The starting design is a 91-residue minibinder that lays three helices against anthranilate synthase from Candidatus Magasanikbacteria, or possibly one domain of it.

Target: MTEKINYKYQADLVHNLAEIQSDKNMRRFLEVILTDDEFAELSKRLQILKRLLKNNSQREIAKDLKVAIATVSRGANELKKGKEKVEKMIKQ

Starting design: SKKINKAAILAIVAILALIVARNRRRRRHHHHHDDDDDIDAQTAGLARLFAENEDLPDAVPLFKIFVGWAASGFDDFNFFDDDDDDDDDDD

This is the structural model for those sequences.
């Protein structure tokens, strides 16, 4: 498998995701293409990010979401590099 | 411009970041190429894919954040502090 084939498949994936207009259909699609663990991991990372944007305590975030404090702390560090841009994407 | 659902944008970002993070885990596990440039090329290609879609260019910073964050999931080994064999530290 070559990089050109991966790019074409990835572009097709992006196109199909962008055409999904309902939360119900999006959930059904994600449940098909992701394992349960993958879906849970992505869901928790989004929740961590949202709570960091609300200035919640990192220890409370780790406790509430049952994730390692190191994961939350690294998310906070990455968020500092583009906090305003991320806020615009998520809170709109 | 097209109206892409906000949930779709977040899903696209999250899924592509997961793909990059999974690729890093496989290469670390095997004695394949120890060249990190391949990971950077994949990230740049995916960022270019975002930039070529008219409604997605603003998602590039979020994508880069998710990729960096997802790859750092290996730092959950921090509970190995005792197992670092730092007993040569004059303790």

The binder's first helix runs along target L17, M26 and L42, and its R22 forms salt bridges with target E38 and E41. The second helix covers target Y7, Q10 and V14. The third sets W69 among target R45, I48, L49, T71, R74 and G75. All structures and outcomes here are computed, with nothing measured in a lab. Each variant is made from the running best and compared with it.

## Variant 1

Binder A11 touches target M26, R22 pairs with target E38 and E41, and F66 rests on target L49. In the model, do A11M, R22N and F66V tighten or loosen the complex?

Result: They loosen it, and no reliable pose emerges. Crowding at position 11, lost charge pairing or a smaller side chain at 66 could each be responsible.

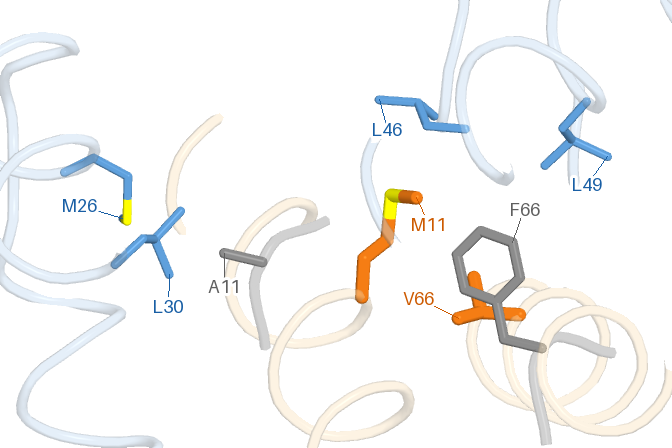
A11M and F66V overlaid on the earlier pose near target M26 and L49, with old side chains gray, new ones orange and target residues blue. Dashes in these pictures mark polar contacts in a single prediction; a bond that most other predictions lack is treated as absent in the text.

## Variant 2

Binder I4, in a loop, lies against target A18, while R25 has no steady partner. What is the verdict on I4V with R25L: tighter, looser or the same?

Result: About the same predicted binding, so neither is kept. V4 still reaches target A18, and L25 finds no lasting contact. Binder L49 loses target V14, and binder E52 its hydrogen bond to target Y7, apparently at little cost.

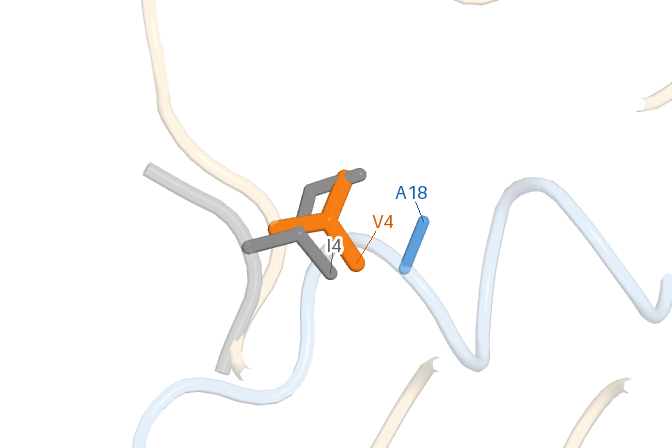
I4V beside target A18.

## Variant 3

Binder E52 hydrogen-bonds to target Y7, D58 grazes target M89, and K64 has no regular contact. Are E52Q, D58P and K64R together beneficial, detrimental or neutral?

Result: Detrimental in the prediction, which cannot place the binder with confidence. Proline lacks a backbone NH and may disturb the third helix, though its effect is not isolated.

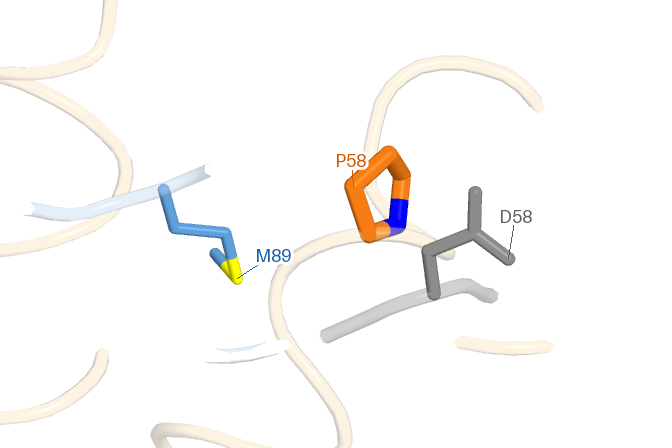
D58P near target M89.

## Variant 4

Binder L10 brushes target I90, I65 touches target E78, and A70 only just reaches target R45. Do L10I, I65L and A70M damage predicted binding?

Result: They don't; it improves greatly, and this becomes the running best. I10 meets target L46, L65 nestles among target L49, E78, L79 and V86, and M70 covers target L42 and R45. Binder L62 also shifts from target V86 to I90. Fuller burial of hydrophobic surface is the likely reason, with the credit shared among the changes.

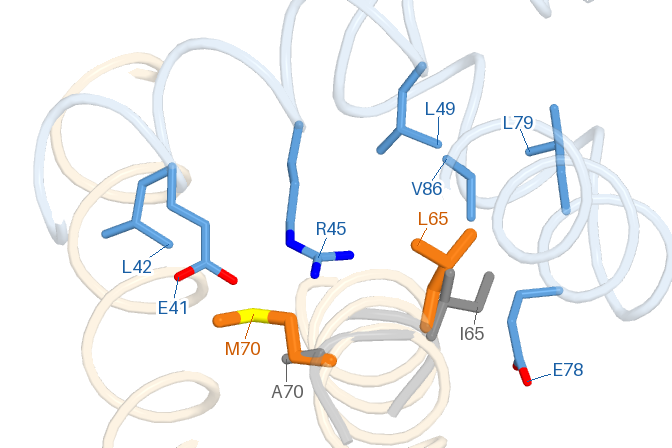
I65L and A70M with target L42, R45, L49, E78, L79 and V86.

## Variant 5

Binder A11 sits against target M26, R22 pairs with target E38, and L49 touches target Y7 and A11. Do A11Y, R22L and L49M reduce the predicted affinity?

Result: Yes, sharply, and the model finds no dependable pose. Tyrosine may be too bulky for a site occupied by alanine, and leucine cannot form a salt bridge.

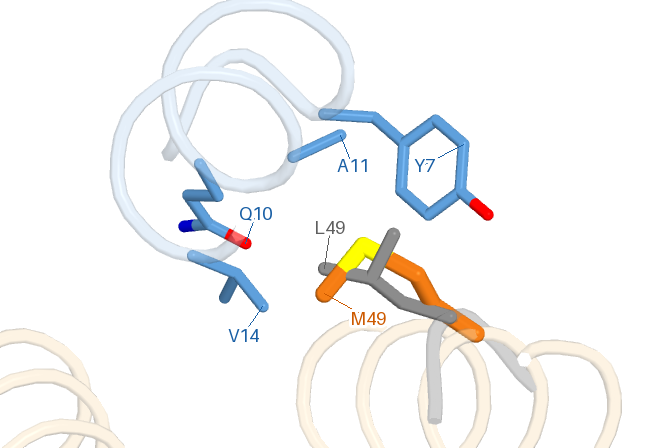
L49M near target Y7, Q10, A11 and V14.

## Variant 6

Binder I4 touches target A18, and A14 touches target L42. Binder K6 lies on target M89 and hydrogen-bonds to the backbone of target K91. Do I4N, K6E and A14S tighten or loosen the modelled complex?

Result: They loosen it greatly, leaving the pose uncertain. Polar groups replace hydrophobic ones at 4 and 14, and glutamate cannot donate lysine's hydrogen bond. Any of these could contribute.

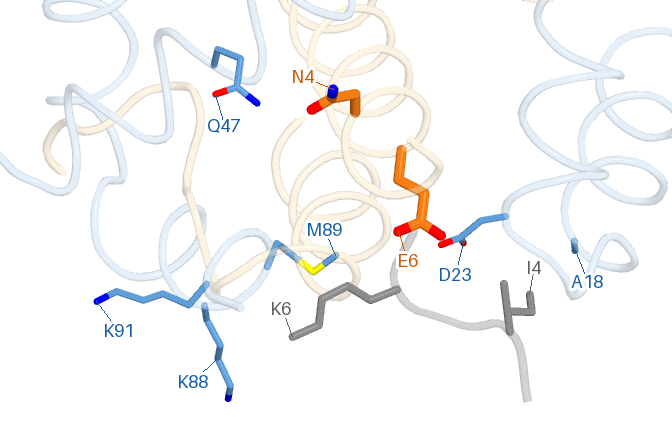
K6E and I4N overlaid on the earlier pose near target A18, M89 and K91.

## Variant 7

Binder A14 faces target L42, and binder L46 rests against target Q10. Is binding tighter, looser or the same with A14R and L46F?

Result: Far looser by prediction, with no trustworthy placement. Both side chains grow and may crowd the interface, and arginine also brings charge to a hydrophobic contact.

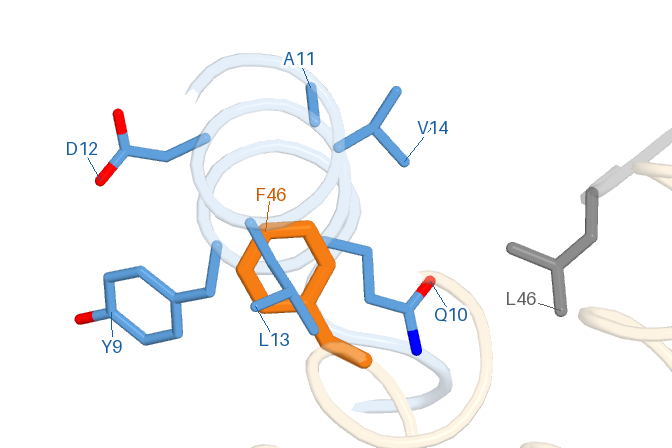
L46F overlaid on the earlier pose near target Q10, L13 and V14.

## Variant 8

Binder L18 touches target E38 and L42, R22 pairs with target E38, and binder L46 meets target Q10. Which label fits L18A, R22E and L46A: beneficial, detrimental or neutral?

Result: Strongly detrimental in the model, which settles on no clear pose. Trimming the leucines probably removes useful packing, while E22 would repel target E38.

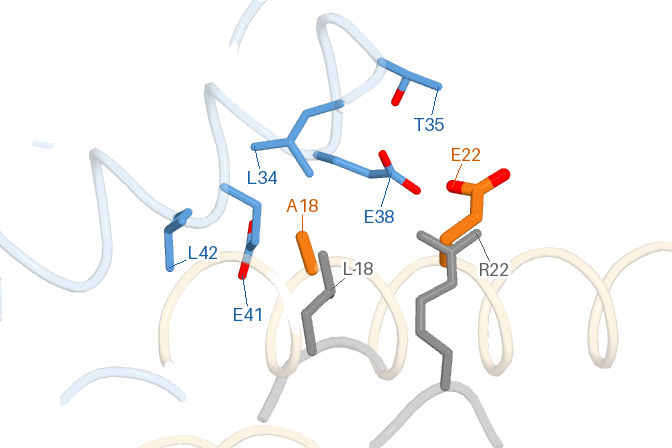
L18A and R22E near target E38, E41 and L42.

## Variant 9

Binder N5 now skims target I20 and Q21, L16 touches target Q10 and V14, and E54 has no steady partner. Do N5T, L16M and E54P harm binding?

Result: They don't; predicted binding improves, and all are carried forward. T5 settles against target Q21, M16 adds target L13 to its neighbours, and binder K3 gains a backbone hydrogen bond to target Q21. Methionine's longer reach may help. P54 stays clear of the target but could stiffen its loop.

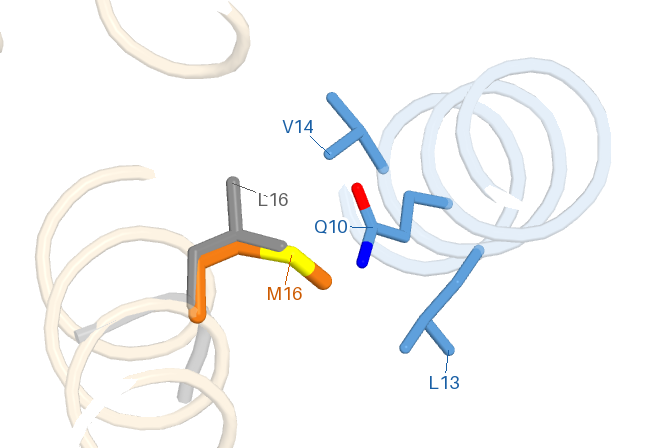
L16M with target Q10, L13 and V14.

## Variant 10

Binder R22 forms a salt bridge with target E38, while N53 makes no lasting contact. Do R22K and N53R lower the computed affinity?

Result: No, they leave it about as it is, and the running best stands. K22 keeps the salt bridge, suggesting that either long, positive side chain serves. R53 only grazes target V14, H15 and A18, and binder K3 loses its bond to target Q21.

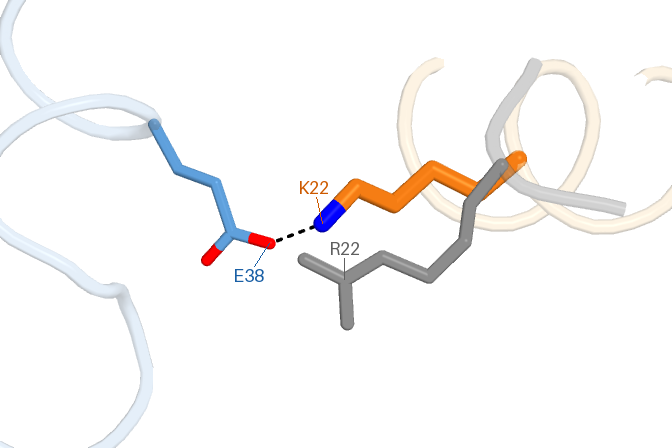
R22K beside target E38.

## Variant 11

Binder I4 touches target A18, L18 lies against target E38 and L42, and R22 pairs with target E38. In the model, do I4Y, L18M and R22H tighten or loosen the complex?

Result: They loosen it. Y4 and M18 keep the same partners, but H22, shorter and mostly uncharged, has none. The missing salt bridge is a plausible cause. Binder K3 also lets go of target Q21, though it did so harmlessly in variant 10.

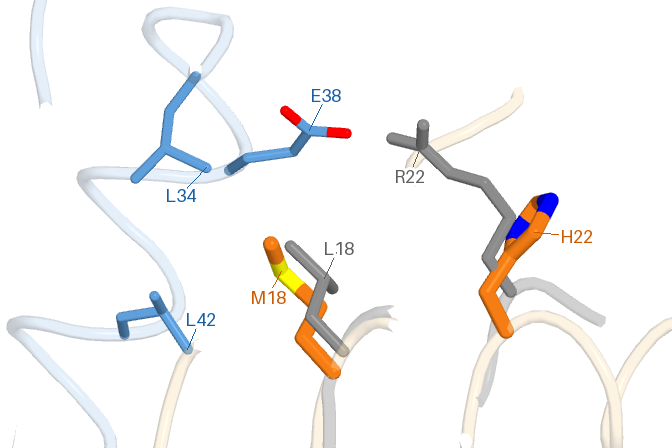
L18M and R22H near target L34, E38 and L42.

## Variant 12

Binder R22 pairs with target E38, binder L49 spans target Y7, A11 and V14, and binder L65 sits among target L49, E78, L79 and V86. What is the verdict on R22A, L49I and L65A: tighter, looser or the same?

Result: Much looser, as modelled. A22 loses steady contact, I49 keeps only target V14, and A65 keeps only target E78. Losing a salt bridge along with hydrophobic packing in separate helices probably explains the drop.

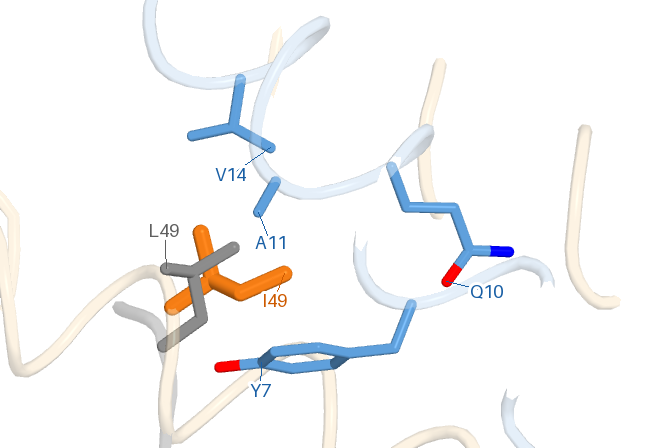
L49I near target Y7, Q10, A11 and V14.

## Variant 13

Binder I9 touches target M89, binder L49 covers target Y7, A11 and V14, and F66 meets target R45 and L49. Are I9L, L49A and F66W beneficial, detrimental or neutral?

Result: Detrimental, the model predicts. L9 holds on to target M89, and W66 spreads over target L42, R45, L46 and L49, but A49 retains only target V14. The loss at 49 may outweigh the added contact, or tryptophan may itself fit poorly.

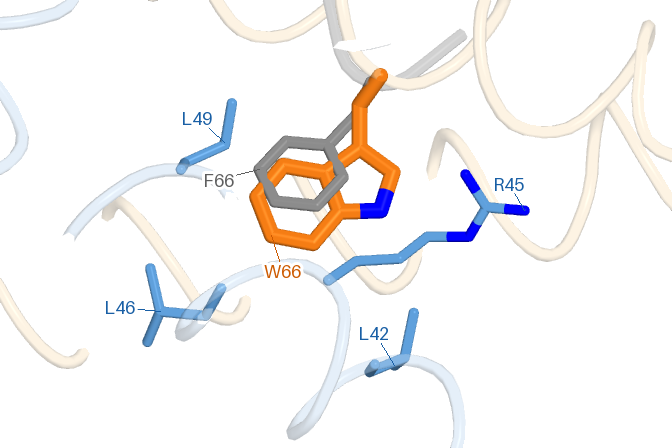
F66W with target L42, R45, L46 and L49.

## Variant 14

Binder L65 lies among target L49, E78, L79 and V86, M70 touches target R45, and F77 rests on target R45 and T71. Do L65R, M70Y and F77Y damage binding?

Result: They do; predicted binding suffers badly. R65 gains a salt bridge with target E78, but leaves the hydrophobic patch and approaches the like charge of target K81. Y70 touches target E41, L42 and R45, while Y77 loses its hold. The binder's second helix also sheds contacts with target Y7 and Q10. The new salt bridge seems poor compensation for so much lost packing.

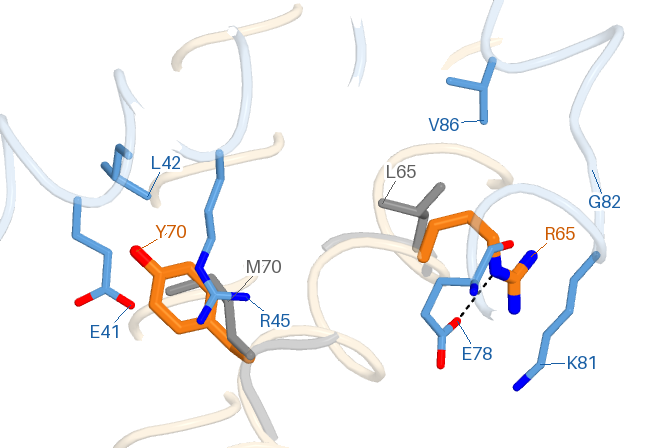
L65R and M70Y with target E41, L42, R45, E78, K81 and V86.

## Variant 15

Binder I4 leans on target A18, while P57, in the third helix, has no steady contact. Do I4P and P57R reduce the predicted affinity?

Result: No, they raise it, and both join the running best. P4 still touches target A18, and R57 has no regular partner. Binder F50 gains target V14 and binder D76 gains target T71, while binder E52's bond to target Y7 goes. The changed residues' contacts don't explain the gain; proline may suit the loop better than the helix.

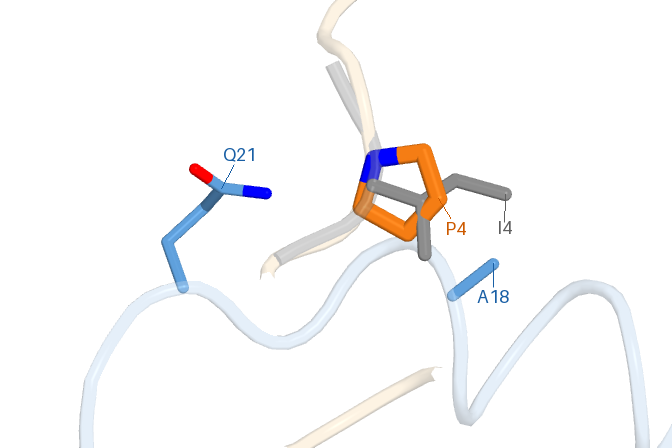
I4P near target A18 and Q21.

## Variant 16

Binder L46 touches target Q10, and F66 lies against target L49. Do L46H and F66K tighten or loosen the computed complex?

Result: They loosen it greatly, and no convincing pose remains. Both trade a hydrophobic side chain for a polar one, and lysine would be costly to bury against leucine.

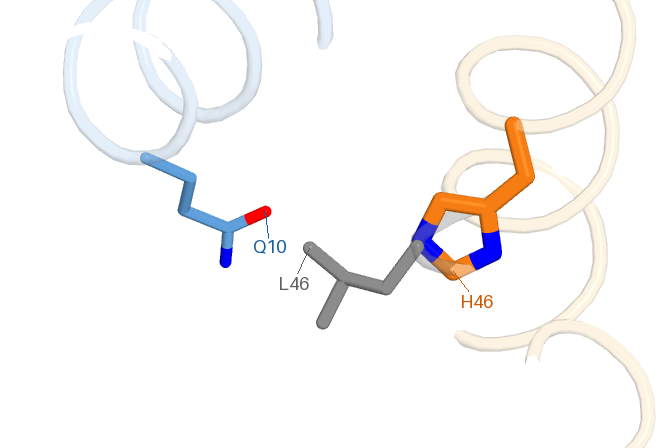
L46H overlaid on the earlier pose near target Q10.

## What this target wants

The best design overall is variant 15, carrying I4P, N5T, L10I, L16M, E54P, P57R, I65L and A70M. It is predicted to bind far better than the start, with a confidently modelled interface.

Final design: SKKPTKAAIIAIVAIMALIVARNRRRRRHHHHHDDDDDIDAQTAGLARLFAENPDLRDAVPLFKLFVGWMASGFDDFNFFDDDDDDDDDDD

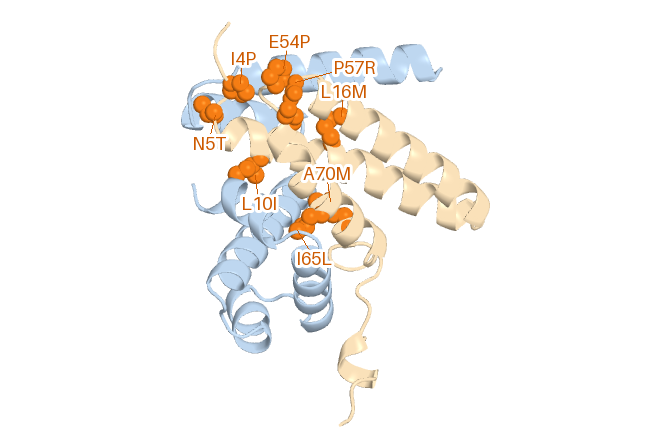
The final complex, with the target pale blue, the binder pale orange and side chains that differ from the start as orange spheres.

The predictions favor broad hydrophobic contact from all three binder helices, though the changes came in groups, so single-position preferences are inferences. In the first helix, they favor I10 against target L46, M16 against target L13 and V14, L18 against target L42, and small alanines at 11 and 14. Position 22 appears to need arginine or lysine for target E38. In the second helix, leucines at 46 and 49 suit the surface around target Y7, Q10 and V14.

In the third helix, the predictions favor L65 against target L49, L79 and V86, with F66 and M70 alongside. Binder W69, never varied, stays lodged between target R45 and R74, and binder D76 pairs with both. In the opening loop, proline or a branched hydrophobic residue at 4 suits target A18.

The predictions argue against removing the positive charge at 22, enlarging 11 or 14, trimming the interface leucines, or putting polar side chains at 14, 46, 65 or 66.